Scientist: The target is ribonuclease VapC from Alphaproteobacteria: MALIVDASVALVWFLPDEESPVADAVLRRLSGERAVVPDLFWHEMRNVLIAACRRQRISRAEVDQSMTRLTQLALDTVSVFDSSLILDLAERHRPTAYDAAYLALAIEAKLPLATLDKRPAEAAAREGVEELR
The starting design is a 92-residue minibinder: MLQDYIKLVAKSEEEGKIFYDLFMKYFYEWKEKVRKELEEKYGHHHHYYFDENNLFAIFLIFHPKFRYKKKKENPKLTLIEIVHMFHEYMMN

Here is the predicted structure of the unmutated complex.
Amino acid sequence: MALIVDASVALVWFLPDEESPVADAVLRRLSGERAVVPDLFWHEMRNVLIAACRRQRISRAEVDQSMTRLTQLALDTVSVFDSSLILDLAERHRPTAYDAAYLALAIEAKLPLATLDKRPAEAAAREGVEELR
Amino acid sequence: MLQDYIKLVAKSEEEGKIFYDLFMKYFYEWKEKVRKELEEKYGHHHHYYFDENNLFAIFLIFHPKFRYKKKKENPKLTLIEIVHMFHEYMMN
Repeated sequence: MALIVDASVALVWFLPDEESPVADAVLRRLSGERAVVPDLFWHEMRNVLIAACRRQRISRAEVDQSMTRLTQLALDTVSVFDSSLILDLAERHRPTAYDAAYLALAIEAKLPLATLDKRPAEAAAREGVEELR
Repeated sequence: MLQDYIKLVAKSEEEGKIFYDLFMKYFYEWKEKVRKELEEKYGHHHHYYFDENNLFAIFLIFHPKFRYKKKKENPKLTLIEIVHMFHEYMMN
């Protein structure tokens, strides 16, 4: 029992001005299920939190605390090395390479994908990947 | 992790004990709810893992976000009141 979680879901947990019933439902599931994320997830989260800090939505202390809390969640980091699949998905669905990596992981692992981004969600549906909405 | 947090935030040993007892009570209630849901959905579950530290990690995310929002409305919320609200959040 596991699910793929992307940065669009996870950022809602840490940004005080963000709300999503979907992100709440995913967070509740992590108390009993494991999340699987690609390596790039961590770079995305740092970038999003730093950008929020620069816009004064959160403090630097809150960035540090959020990253600590994120590492304490039941997240499994998996390396995605199949560039051929990623590039095929990016060409077929026109998502970024980042979004294609999440989709490739979901396909290979046969796991549902949790995302709040419309384009990755549409691409997941076309590939027969279960979406958590 | 839970007991270390209690040492940092509880105003007294009594408050710390009450918080711990409530959190563990809510953990077991939540665990039973999820166990039943998985049995109903799948008829038989192969293996699942419930750890109070996983629930506590979620509480640590919930608490700052909720406290930020509620601090504008009710700055006197106690740690115990927040645990009750977290229970409602998780059972929803």
Where do they meet?

Colleague: Binder helix 3 lies across a mostly helical site, where target Trp13, Phe14, Leu27, Leu30 and Leu73 form a hydrophobic patch bordered by loops and polar residues. All structures and binding changes here are computed, with no measurement to confirm them.

Scientist: Does p.Pro64Ala make this a worse binder than the starting design?

Colleague: No, it is predicted to bind better and becomes the incumbent, our best so far. Binder Pro64 only grazes target Gln65, alanine makes no lasting contact, and binder Lys65 loses its packing against target Pro16. The contacts don't explain the gain, but removing proline may steady helix 3.

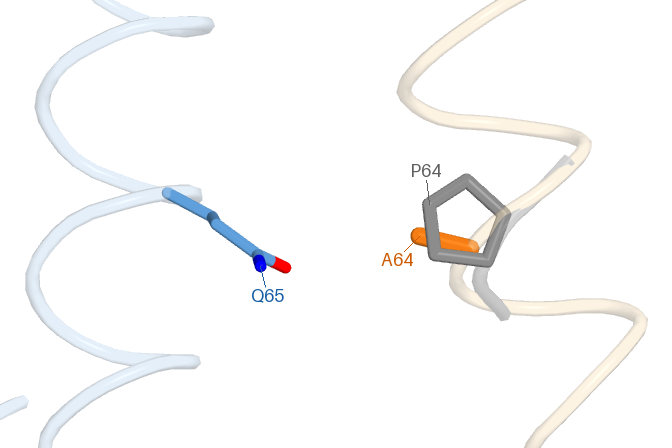
The p.Pro64Ala site beside target Gln65, with the old side chain gray, the new one orange and the target blue. Throughout, dashed lines are the polar contacts of just the one model drawn; some don't hold up in repeat predictions, and the text doesn't count them.

Scientist: Can you tell me whether p.Tyr20Glu damages the interface?

Colleague: No, predicted binding holds. Neither side chain at this helix 2 position keeps contact with the target, though some hydrogen bonds change elsewhere. A tie leaves the incumbent in place, so the mutation is not kept.

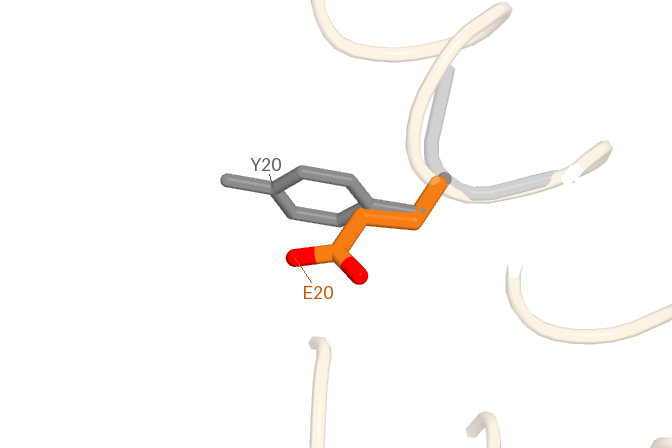
The p.Tyr20Glu site, with no target residue close enough to draw.

Scientist: If the incumbent acquires p.Tyr49Asn, which way does binding move?

Colleague: Probably nowhere, by the prediction. In a binder loop, Tyr49 shares a backbone hydrogen bond with target Gly32 and rests against target Arg34. Asparagine merely brushes that glycine, while binder Lys65 regains target Pro16. The ring seems dispensable here.

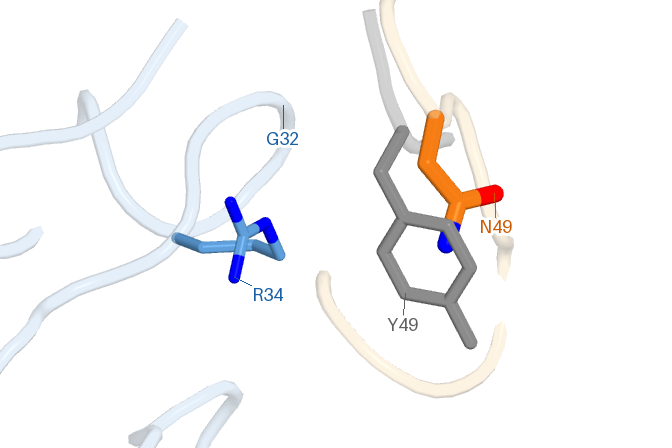
The p.Tyr49Asn site with target Gly32 and Arg34.

Scientist: Is the binder worse after p.Ile61Glu?

Colleague: Yes, it is predicted to bind far worse. On binder helix 3, Ile61 nestles among target Trp13, Phe14, Leu27, Arg69 and Leu73. With glutamate, the binder cannot be placed reliably. The likely cause is the cost of stripping water from a charge to bury it among mostly hydrophobic neighbours.

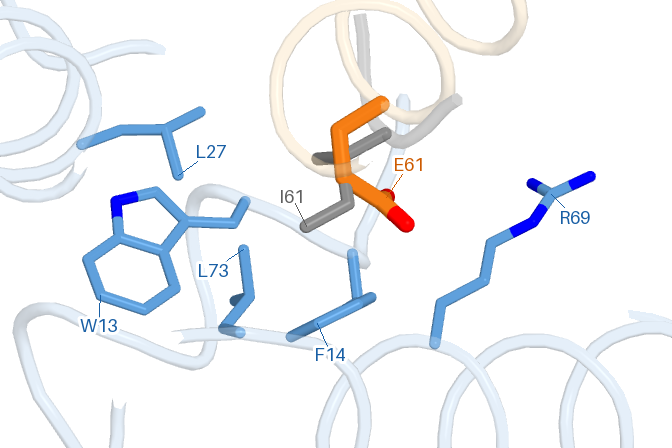
The p.Ile61Glu site with target Trp13, Phe14, Leu27, Arg69 and Leu73.

Scientist: Does p.Lys69Arg damage the interface?

Colleague: No, binding is expected to hold. Both helix 3 side chains form a salt bridge with target Glu19, as suits their shared positive charge. Arginine adds packing there, and contacts appear elsewhere, without clear benefit.

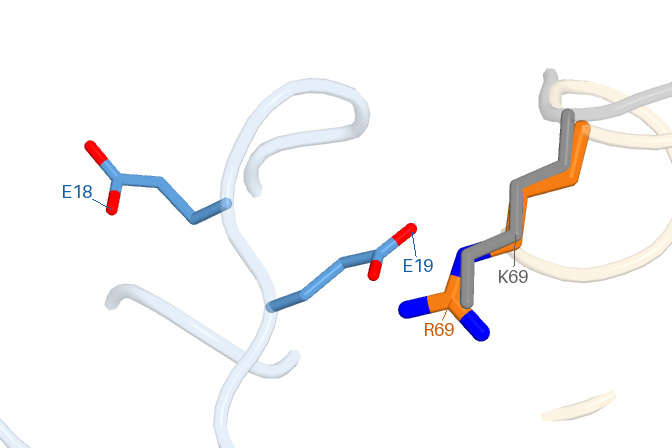
The p.Lys69Arg site with target Glu18 and Glu19.

Scientist: Suppose the incumbent acquires p.Tyr20Glu, p.Phe86Asn and p.Tyr89Glu together. Where does binding go?

Colleague: Sharply upward in the prediction, making this the new incumbent. Binder positions 20 and 86 have no stable target contact before or after. On binder helix 4, Tyr89 hydrogen-bonds to target Asp24 and, through its backbone, to target Arg28; glutamate keeps neither bond.

The binder also shifts. On its helix 1, Asp4 gains packing and a backbone hydrogen bond with target Gln65, and Leu8 meets target Ala61, while the salt bridge to target Glu19 is among the contacts lost. The new seating may explain the gain, but no single mutation can take the credit.

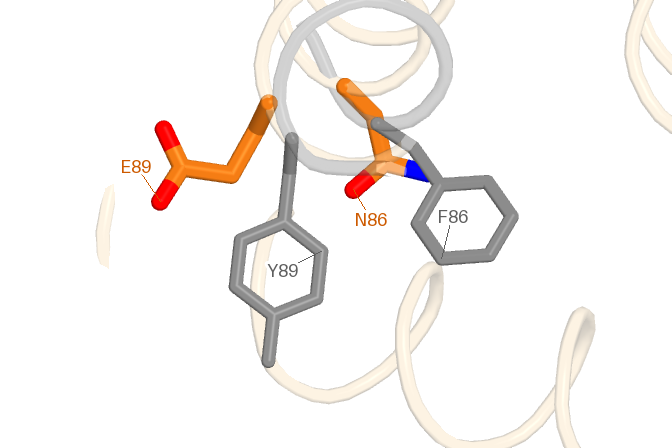
The p.Tyr89Glu and p.Phe86Asn sites, with the old binder laid onto the new pose and no target residue close enough to draw.

Scientist: Is the binder worse after the reversal p.Asn86Phe?

Colleague: No, predicted binding is about the same, so Asn86 stays. Neither residue engages the target, and the tie suggests that the preceding gain does not depend on this position.

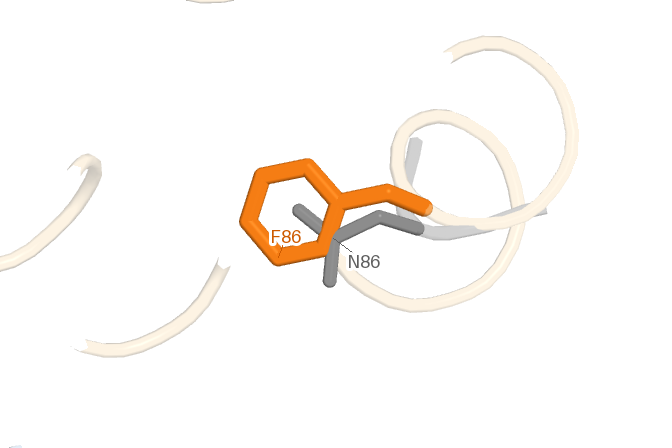
The p.Asn86Phe site, with no target residue near enough to show.

Scientist: Can you tell me whether p.Lys65Val harms the interface?

Colleague: Yes, modelled binding suffers greatly. From helix 3, binder Lys65 hydrogen-bonds to the backbone of target Val12, Leu15 and Glu18 and lies against target Trp13. Valine only skims that tryptophan. Backbone carbonyls welcome a long, positively charged hydrogen-bond donor, and losing it probably explains the drop.

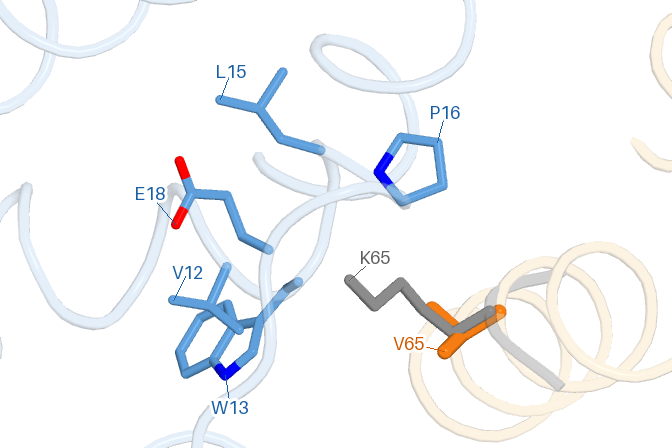
The p.Lys65Val site with target Val12, Trp13, Leu15, Pro16 and Glu18.

Scientist: Which way does binding move with p.Asn54Glu, p.Phe62Asn and p.Tyr68Ile?

Colleague: Steeply downward, the prediction says, with no dependable placement of the binder. In the incumbent's helix 3, Asn54 hydrogen-bonds to the backbone of target Leu30 and Ala74, Phe62 covers target Asp24, Leu27 and Arg28, and Tyr68 leans on target Pro16. Losing aromatic packing or putting a negative charge near backbone carbonyls could hurt, but this trial cannot separate those effects.

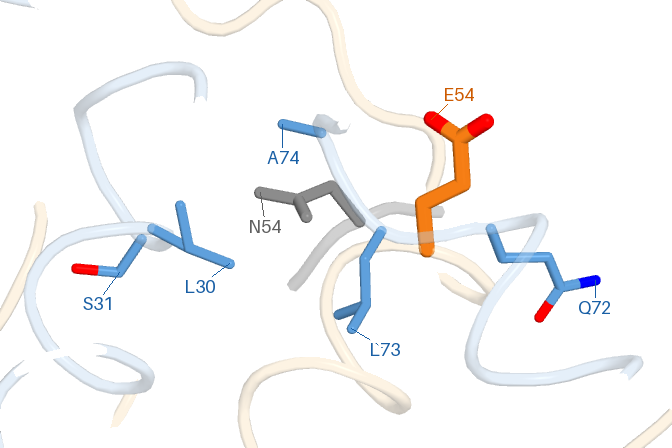
The p.Asn54Glu site, with the variant laid onto the earlier pose beside target Leu30, Ser31, Gln72, Leu73 and Ala74.

Scientist: Does p.Trp30Gln leave the binder worse than the incumbent?

Colleague: No, it is computed to bind about as well. On binder helix 2, Trp30 touches target Ser31 in the starting design but has no persistent contact in the incumbent. Glutamine has none either, so there seems little to lose.

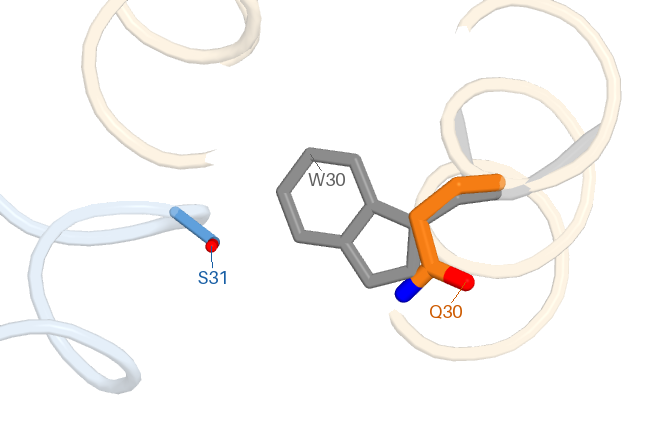
The p.Trp30Gln site with target Ser31.

Scientist: Do p.Leu8Ile, p.Leu38Lys and p.Ile58Val together damage the interface?

Colleague: Yes, predicted binding suffers badly. On binder helix 1, residue 8 loses target Ala61 and scarcely reaches target Gln65. On helix 2, residue 38 loosens against target Gly32. On helix 3, the shorter Val58 keeps target Leu27 and Leu30 but loses target Ser31 and Leu73. Poorer packing is a plausible cause, though each mutation's share is unknown.

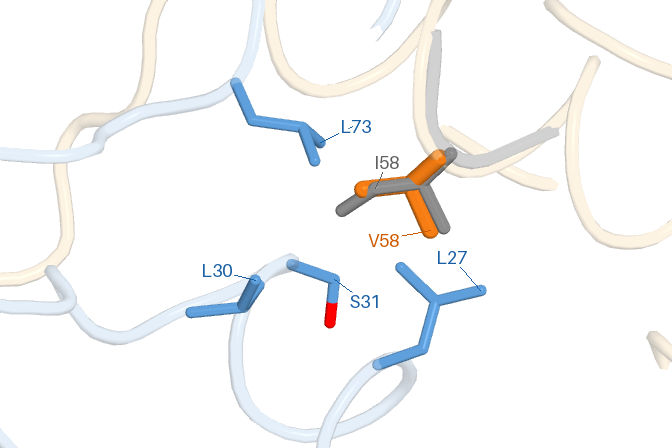
The p.Ile58Val site with target Leu27, Leu30, Ser31 and Leu73.

Scientist: If the incumbent takes on p.Leu60Trp, where does binding go?

Colleague: It is expected to stay flat. Binder Leu60, on helix 3, rests on target Arg69, and tryptophan also reaches target Gln65. Other binder residues gain contact with that arginine while binder Ile61 loses it, so the extra bulk may simply redistribute the packing.

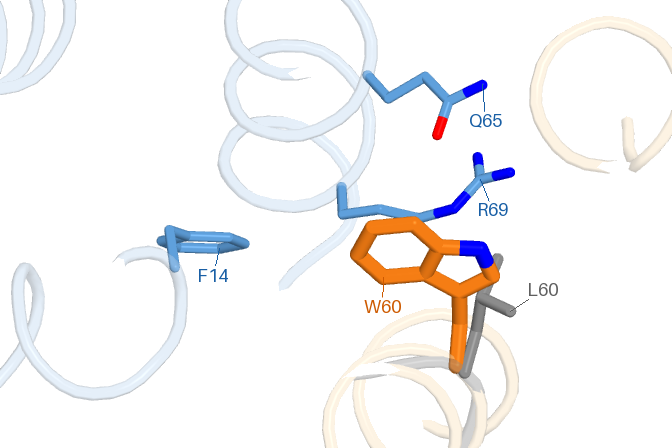
The p.Leu60Trp site with target Phe14, Gln65 and Arg69.

Scientist: Is the binder worse after p.Tyr49Phe?

Colleague: No, modelled binding is much the same. This loop residue loses its hydrogen bonds to target Gly32 and Arg34 but still lies against target Glu33, Arg34 and Ala74. Those bonds apparently add little, perhaps because water can replace them.

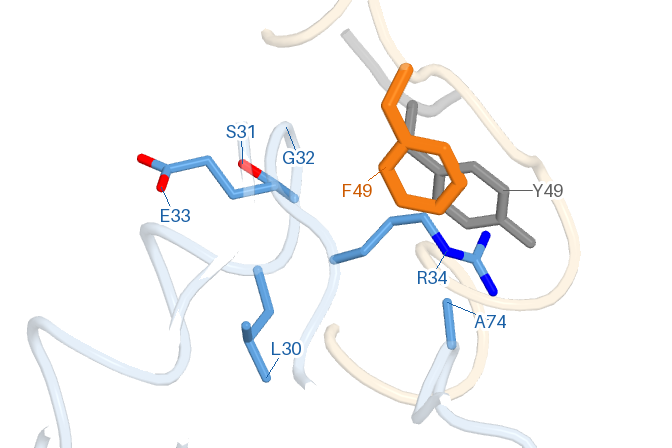
The p.Tyr49Phe site with target Leu30 through Arg34, and Ala74.

Scientist: Does combining p.Tyr5Phe, p.Gly43His and p.Tyr49Phe harm the interface?

Colleague: No, binding is predicted to hold. Either ring at binder position 5, on helix 1, only grazes target Gln65 and Arg69, and binder loop position 43 has no lasting contact either way. Binder Phe49 behaves as it does alone.

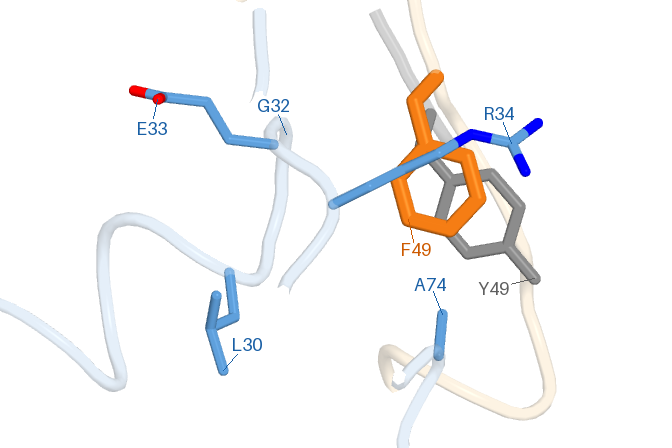
The p.Tyr49Phe site in the combined variant, with target Leu30, Gly32, Glu33, Arg34 and Ala74.

Scientist: Which direction does binding take with p.Asn53Lys?

Colleague: Probably neither, as computed. Both side chains at this helix 3 position just brush target Gln72, so the added charge seems to find no useful partner.

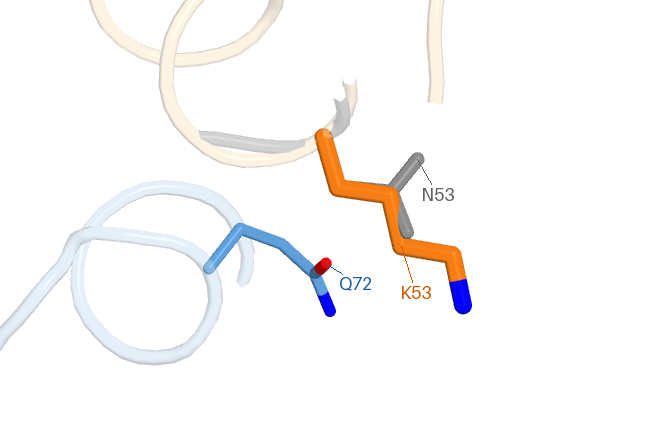
The p.Asn53Lys site with target Gln72.

Scientist: Is the binder worse with p.Asp4Glu, p.Asn54Val and p.Lys65Arg?

Colleague: No, it is predicted to bind about the same. Binder Glu4 keeps the contacts with target Gln65. Binder Val54 gives up the hydrogen bonds to the target backbone but still sits against target Leu73 and Ala74. Binder Arg65, another long positive donor, preserves the bonds to target Val12, Leu15 and Glu18. A salt bridge also appears between binder Lys41 and target Glu33, so gains could be masking losses.

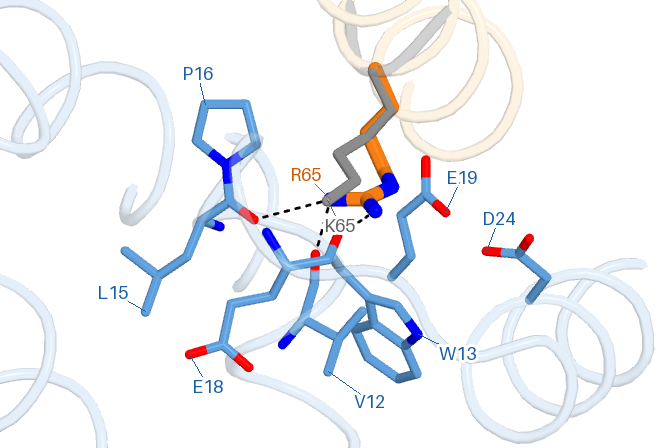
The p.Lys65Arg site with nearby target residues, including Val12, Trp13, Leu15 and Glu18.

Scientist: Can you tell me whether p.Tyr68Phe damages the interface?

Colleague: No, computed binding holds. Either ring on helix 3 lies against target Pro16, which suggests the hydroxyl is unnecessary.

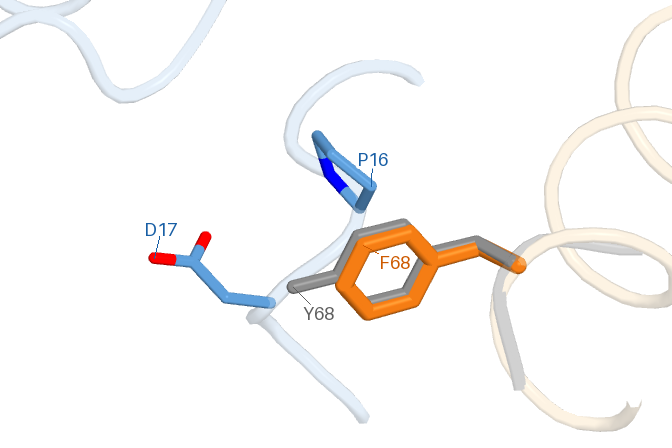
The p.Tyr68Phe site with target Pro16 and Asp17.

Scientist: Which design is best overall?

Colleague: The incumbent carrying p.Tyr20Glu, p.Pro64Ala, p.Phe86Asn and p.Tyr89Glu. It is predicted to bind far better than the start, with a confidently modelled interface. Its sequence is: MLQDYIKLVAKSEEEGKIFEDLFMKYFYEWKEKVRKELEEKYGHHHHYYFDENNLFAIFLIFHAKFRYKKKKENPKLTLIEIVHMNHEEMMN

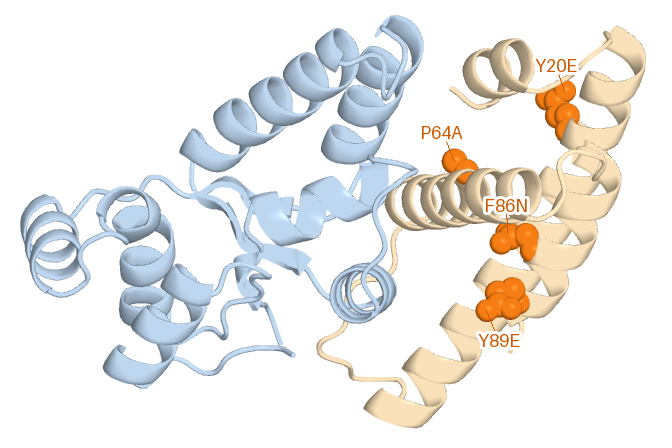
The final complex, with the target pale blue, the binder pale orange and side chains that differ from the start as orange spheres.

Scientist: What does this target want from a binder?

Colleague: The predictions favor an interface carried by binder helix 3, with a hydrophobic side chain at 61 for the patch around target Phe14 and Leu27, and a long positive donor at 65, lysine or apparently arginine, for the target backbone. They prefer alanine to proline at binder position 64 and accept either tyrosine or phenylalanine at 68.

Grouped mutations give less certain support for keeping binder Leu8, Leu38, Ile58 and Phe62 for packing, and for the combination containing Glu89 that brings helix 1 against the target. Binder positions 30, 49, 53 and 60 tolerate the substitutions tried, without gain. Above all, the predictions argue against a negative charge at binder position 61, a short nonpolar side chain at 65, and thinning the packing at several sites at once.